The starting design is an 89-residue helical minibinder directed at a SnoaL-like domain-containing protein from Actinomycetes. All structures and binding effects described here come from computation, not experiment.

Target sequence: MSHARISEALRALVFEPEPGLDLQQILDRYYAPDYTHRSDGKTQQRDEFTEMVARIRGEVTEGTVTVLDEIRSGDTYAERHTFHITLKDGSTQHREVTIFGTFTEDGRFRHLSETGFSIDPDETGYTIGE

Starting binder sequence: LREALRKLPDEELRAALSKAAIEAGGSSEIFAVIRGVRWFMRKKAESVPEGAQELRDLMIELILALEAGEEVDQAEEAARFNAVFERSR

Backbone model:
């Protein structure tokens, strides 16, 4: 009865990817083939999401994620976390994110919808879209 | 100094490598292996894998080369780190 966790997916995809695994192998472990990702009022199909993750992996040099809240009810999932990342130019982002979504029967994510904002200590840090 | 680096805890040493790579303008290959170091440290939380000291030595020598402004063969460095990761699988 195990299911995917967003914090673990982030670590596997971006922060601590296993050397030698290709991106699709990692994605298939956590995300359904028909996965959709909603952020900033827009919804990406799985191939668009994959391209975004590839870009993020090329920009982020290190990061951590800390889970604040995590709940599951049936196939509905929610996680609230913070993350701290350093980019190639040395700048940092510190964000708080709340995510709701659903699982497939095999415990992978079918859909995730996220909302987030920048938090201290870097209020002037890089924020995508500002 | 090599001596100061040897005294750092693993996470501080990895952070020092990240900083050196950023300042030197390191390639995506180097950042990929730095992230592999985090994977290694998380994996070893369950056991003490072979290669932990070798990994520290690789990080120290890479930091020293980057700080000195030496030309680094990034593919060769990545291969050295990946050999340690492979043995720890």
């Amino acid at each position: 009865m195990s299911h995917a966790r967003i914090s673990e997916a982030l670590r596997a995809l971006v922060f601590e990817p296993e050397p030698g695994l290709d991106l699709q192998q990692i994605l298939d472990r956590y995300y359904a083939p028909d996965y959709t990702h909603r952020s900033d009022g827009k919804t990406q199909q799985r191939d668009e999401f994959t391209e975004m993750v590839a870009r993020i992996r090329g920009e982020v040099t290190e990061g951590t994620v800390t889970v604040l809240d995590e709940i599951r009810s049936g196939d509905t999932y929610a996680e609230r976390h913070t993350f701290h990342i350093t980019l190639k130019d040395g700048s940092t982002q510190h964000r708080e994110v709340t995510i709701f979504g659903t699982f497939t029967e095999d415990g992978r994510f079918r859909h995730l919808s996220e909302t987030g904002f920048s938090i201290d200590p870097d209020e002037t840090g890089y924020t995508i879209g500002e | 100094l090599r001596e100061a680096l040897r005294k750092l805890p693993d996470e501080e040493l990895r952070a020092a490598l990240s900083k050196a790579a950023i300042e030197a303008g390191g390639s995506s290959e180097i950042f990929a292996v730095i992230r592999g170091v985090r994977w290694f440290m998380r994996k070893k939380a369950e056991s003490v894998p072979e290669g932990a000291q070798e990994l520290r030595d690789l990080m120290i020598e890479l930091i020293l080369a980057l700080e000195a402004g030496e030309e680094v063969d990034q593919a060769e460095e990545a291969a050295r780190f990946n050999a340690v990761f492979e043995r720890s699988r």

The binder's third helix supplies most of the interface. Its R38 and R42 form salt bridges with target E16, W39 lies against the target's P17–E18–P19 loop, F31 rests on target T61, and R35 hydrogen-bonds to the target backbone at R57 and V60. From the second helix, R14 and S18 engage target E62 and I22 meets target G90, while F85 on the fifth helix covers target P19. Each step alters the incumbent, the best design so far.

## Step 1

The changes are R to H at position 14, F to P at 31 and R to I at 38. The arginines pair with target E62 and E16, respectively, and F31 contacts target T61. Affinity is expected to fall, and no reliable pose emerges. Lost charge pairs or a proline distorting the helix could be responsible.

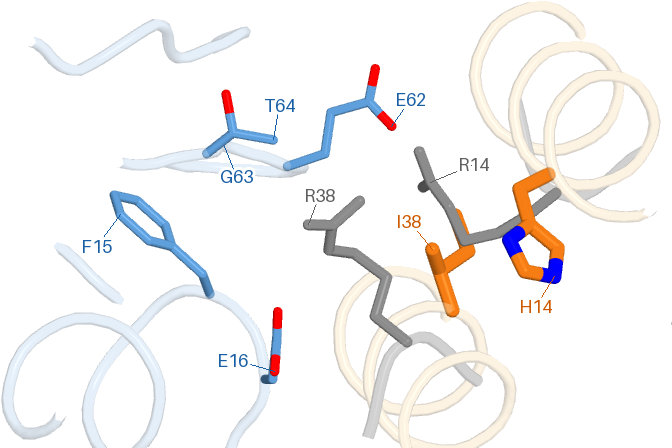
R to I at 38 and R to H at 14 near target E16 and E62, overlaid on the earlier pose, with old side chains gray, new ones orange and target residues blue. In every panel, a dashed line is a polar contact in that particular model; the text follows the consensus of the predictions, so the two can differ.

## Step 2

I to L at position 22 and F to N at 31 replace contacts with target G90 and T61, while N to D at 82 alters a residue grazing target P19. The set is expected to reduce affinity and leaves the binder's placement uncertain. Losing the aromatic surface at 31 is one possible cause.

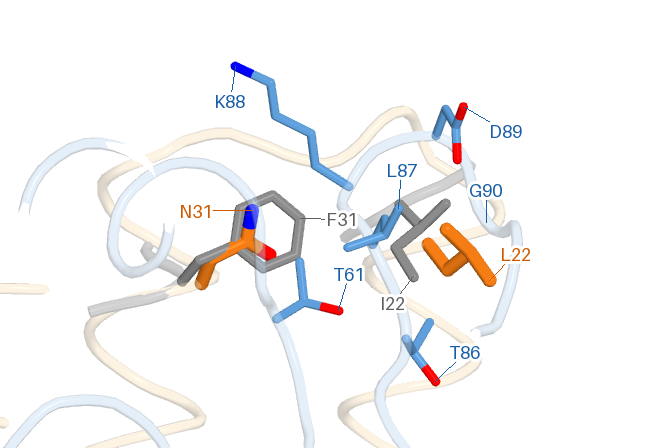
I to L at 22 and F to N at 31 beside target T61, K88 and G90.

## Step 3

This step combines R to H at position 35, W to K at 39 and R to K at 42. The original residues hold the target backbone, the P17–P19 loop and E16, respectively. Lower affinity is predicted, without a dependable pose. Histidine may lack arginine's reach, and lysine offers prolines no ring to lie against.

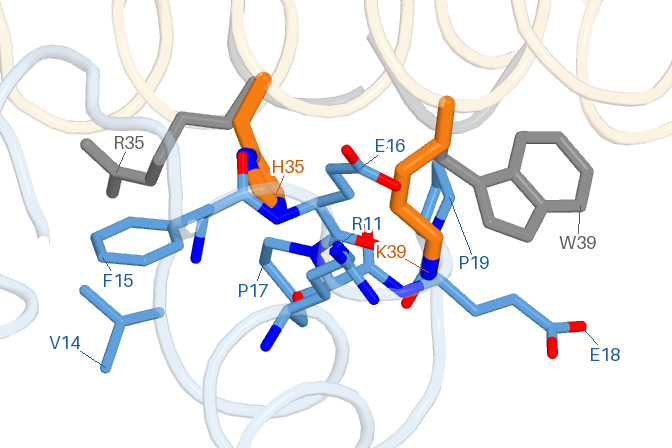
R to H at 35 and W to K at 39 along target V14–P19, overlaid on the earlier pose.

## Step 4

R to A at position 35, R to F at 42 and F to L at 85 affect contacts with the target's backbone, E16 and P19, respectively. These changes are expected to reduce affinity. The binding mode is unresolved, perhaps because neither alanine nor phenylalanine can replace an arginine's polar bonds.

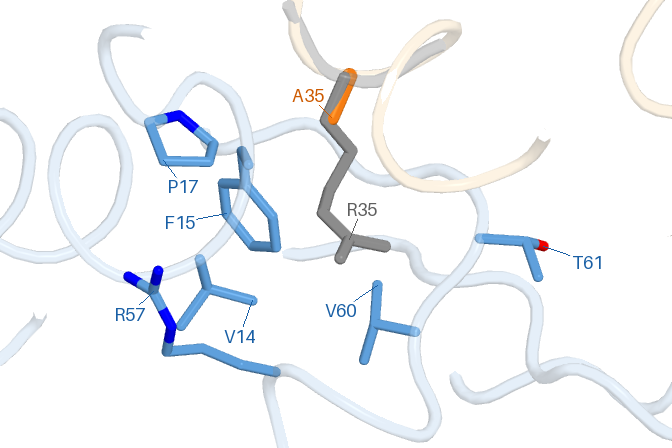
R to A at 35 near target P17, R57 and V60.

## Step 5

R to K at position 38 accompanies A to R at 65 and R to K at 89. Only R38 has steady target contacts, with E16 and the G63 backbone. The combination is expected to enhance affinity greatly, and all three changes enter the incumbent.

K38 still touches target E16 and G63, but its salt bridge moves to target E62. Binder S28 gains a hydrogen bond to target K88, and binder R35 leaves target P17. Positions 65 and 89 remain without steady contacts, and no single change can be credited.

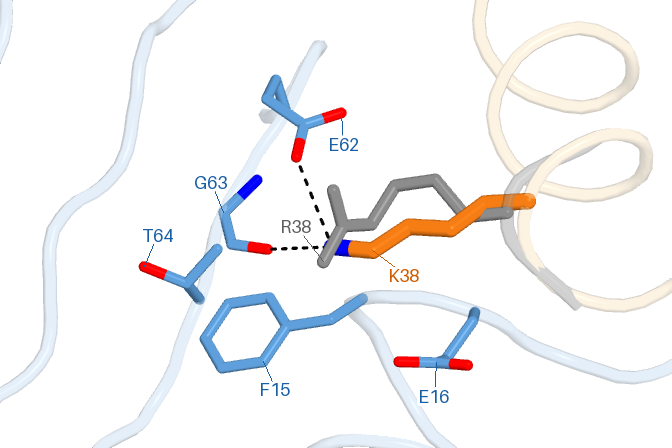
R to K at 38 among target E16, E62 and G63.

## Step 6

The changes are R to F at position 14, I to F at 22 and F to M at 31. R14 pairs with target E62, while the other two flank target T61. A large drop in affinity is predicted, with no credible pose. The missing salt bridge or crowding at 22 might contribute.

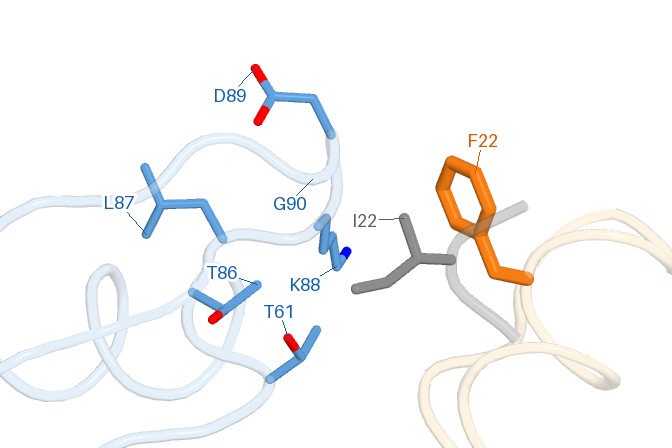
I to F at 22 near target T61 and T86–G90.

## Step 7

K to R at position 38 restores the original residue where lysine touches target E16, E62 and G63. Affinity is expected to stay about the same, so the incumbent keeps lysine. Arginine makes the same contacts, and binder S18 regains its bond to target E62. Either cation seems suitable, which suggests that the gain in step 5 involves position 65 or 89, although their contacts do not explain it.

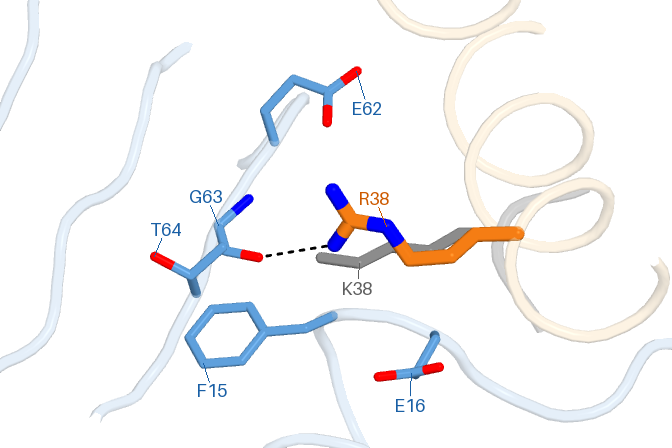
K to R at 38 beside target E16, E62 and G63.

## Step 8

R to Q at position 14, F to Q at 31 and W to Y at 39 replace residues touching target E62, T61 and K88, and E16–P19, respectively. Together they are expected to reduce affinity sharply, and placement becomes unreliable. The glutamines remove a charge and a ring, either of which may matter.

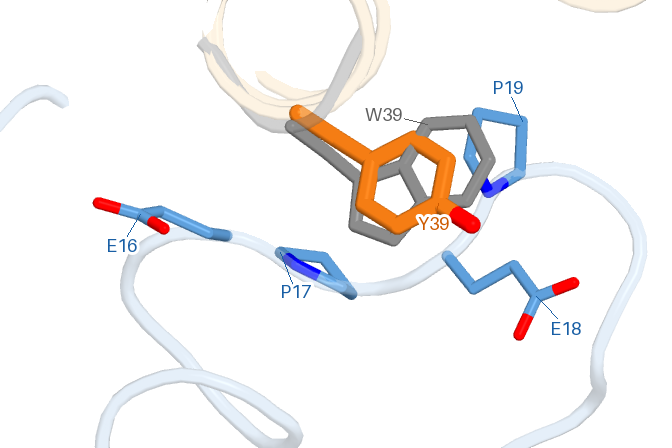
W to Y at 39 against target E16–P19.

## Step 9

S to Q at position 28 lengthens a residue that hydrogen-bonds to target K88 and the G58 backbone. The change is expected to reduce affinity. Glutamine still touches target G58 but bonds to the backbone of target R57 and V60 instead. Binder R35 uses those same partners, so the longer side chain may compete with it.

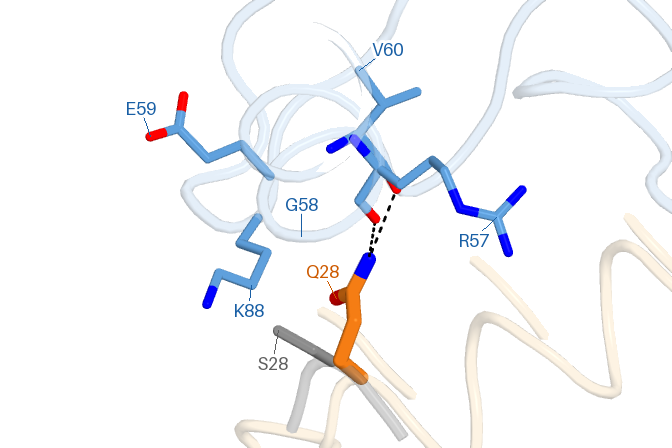
S to Q at 28 near target R57, G58, V60 and K88.

## Step 10

This step makes S to D at position 18, I to M at 22 and F to Y at 85. S18 has no steady contact in the incumbent, I22 touches target T61 and G90, and F85 covers target P19. Much lower affinity is predicted, and the pose is undetermined. Aspartate may be repelled by nearby target E62.

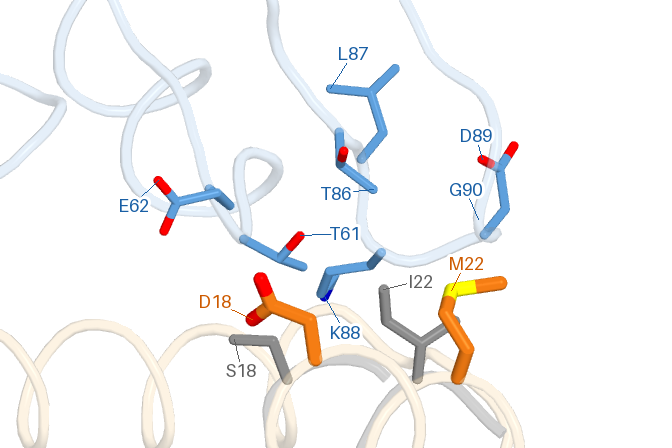
I to M at 22 and S to D at 18 near target T61, E62 and G90, overlaid on the earlier pose.

## Step 11

F to L at position 85 changes only the residue resting on target P19. It is expected to reduce affinity. Leucine keeps that contact, binder K89 reaches target E18 and P19, and binder E11 approaches the like-charged target E62. A flat aromatic ring probably suits the proline better than a smaller, branched side chain.

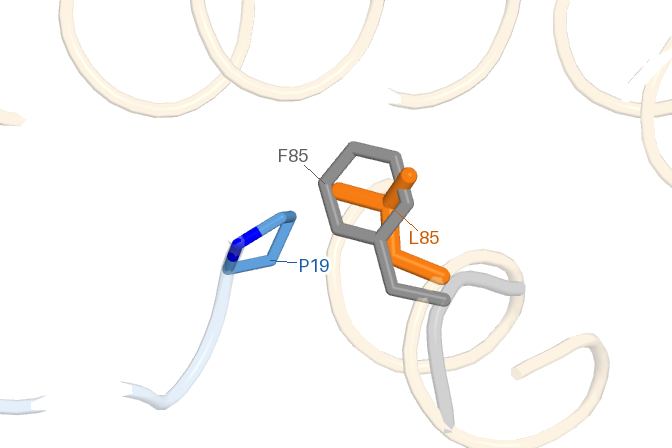
F to L at 85 beside target P19.

## Step 12

I to K at position 22, F to M at 31 and R to Y at 35 alter three neighbors of target T61. R35 also bonds to the target backbone at V14, R57 and V60. The expected result is a steep loss of affinity, with no trustworthy pose. Tyrosine is unlikely to reproduce that network, though its effect is not isolated.

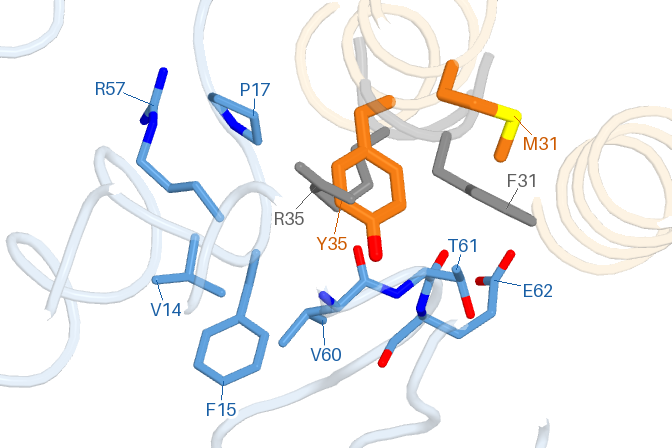
R to Y at 35 and F to M at 31 near target V14, R57, V60 and T61.

## Step 13

S to Y at position 28, W to R at 39 and F to L at 85 replace contacts with target G58 and K88, E16–P19, and P19, respectively. These are expected to reduce affinity greatly, and the binder finds no settled position. Both rings facing the proline-containing loop are gone, and tyrosine may crowd position 28.

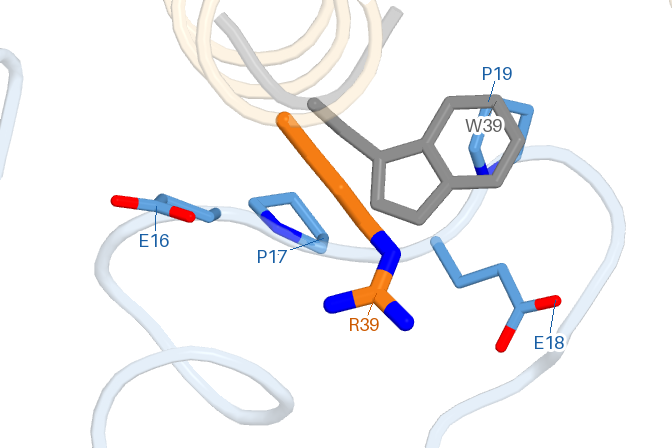
W to R at 39 against target E16–P19.

## Step 14

The changes are I to S at position 22, R to F at 35 and K to F at 38. I22 touches target T61 and G90, R35 binds the target backbone, and K38 pairs with target E62. Predicted affinity falls far below the incumbent's, and the pose is doubtful. Phenylalanine side chains cannot donate hydrogen bonds, which may leave polar target groups unsatisfied.

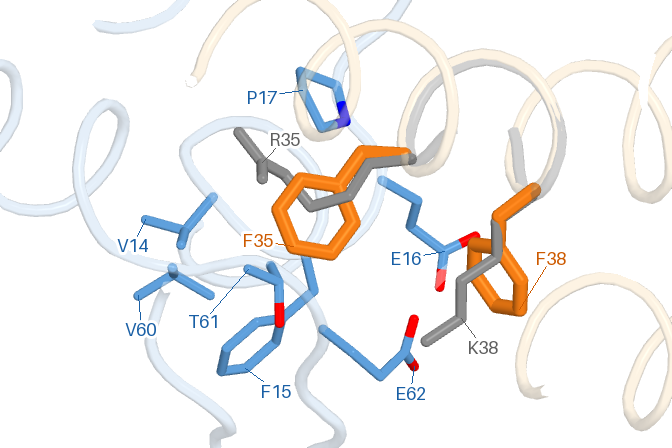
R to F at 35 and K to F at 38 near target E16, V60 and E62, overlaid on the earlier pose.

## Step 15

G to E at position 26, R to T at 35 and G to H at 36 are introduced together. The glycines brush target K88 and the two loop prolines, respectively, while R35 anchors to the target backbone. A large reduction in affinity is expected, with no clear binding mode. Threonine is probably too short, and histidine may crowd the prolines.

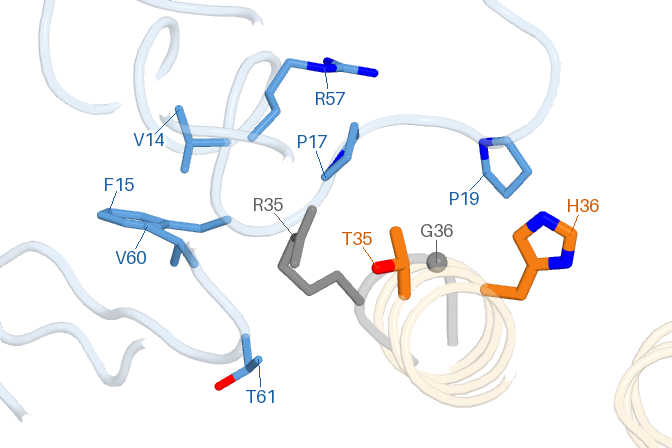
R to T at 35 and G to H at 36 near target P17, P19, R57 and V60.

## Step 16

I to R at position 22 replaces a hydrophobic contact with target T61 and G90. The change is expected to enhance affinity and joins the incumbent. Arginine hydrogen-bonds to target T61 and lies along it, T86 and K88. Its length and polar tip plausibly suit this polar strand surface. Elsewhere, binder S18 bonds to target E62, binder E11 nears that same acid, and binder K38 releases target G63.

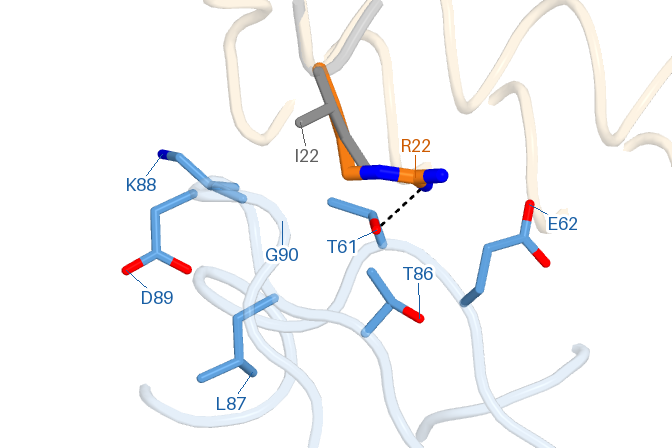
I to R at 22 among target T61, T86 and K88.

## Step 17

A to Q at position 15 and G to F at 26 enlarge residues that graze target E62 and K88, while W to Y at 39 changes the ring on target E16–P19. Affinity is expected to be essentially unchanged, and the incumbent stands. Binder Q15 bonds to target E62, F26 stays peripheral, and Y39 keeps the loop contacts while bonding to target E18. Tyrosine thus appears tolerable here, and the added bonds bring no net predicted gain.

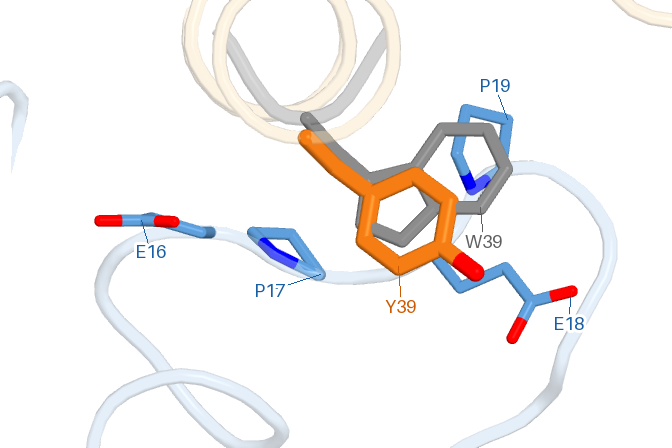
W to Y at 39 alongside target E16, P17, E18 and P19.

## Final design

The best design is that of step 16, carrying I to R at position 22, R to K at 38, A to R at 65 and R to K at 89. Its interface is confidently modelled, and its predicted affinity is far above that of the start.

Final binder sequence: LREALRKLPDEELRAALSKAAREAGGSSEIFAVIRGVKWFMRKKAESVPEGAQELRDLMIELILRLEAGEEVDQAEEAARFNAVFERSK

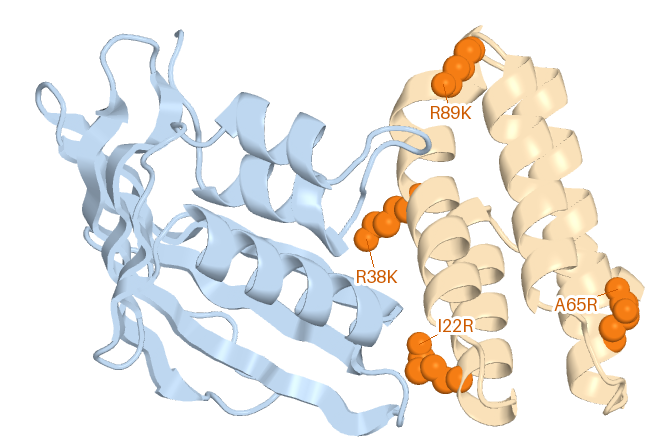
The final complex, with the target pale blue, the binder pale orange and side chains that differ from the start as orange spheres.

The predictions favor positive charges facing the target's two central glutamates: binder R14 at E62, and R42 plus lysine or arginine at 38 at E16. They favor aromatic rings on the target's P17–P19 loop, with tryptophan or possibly tyrosine at binder position 39 and phenylalanine at 85. Around target T61, they favor binder R22, F31 and R35, the last bonding to the target backbone, with compact serines at 18 and 28. The support for binder positions 14, 18, 31, 35 and 42 comes only from contacts and combined changes. R65 and K89 are worth retaining, although their role is unexplained.

The predictions argue against glutamine at binder position 28, leucine at 85, and replacing several anchoring residues at once, which consistently leaves the pose in doubt.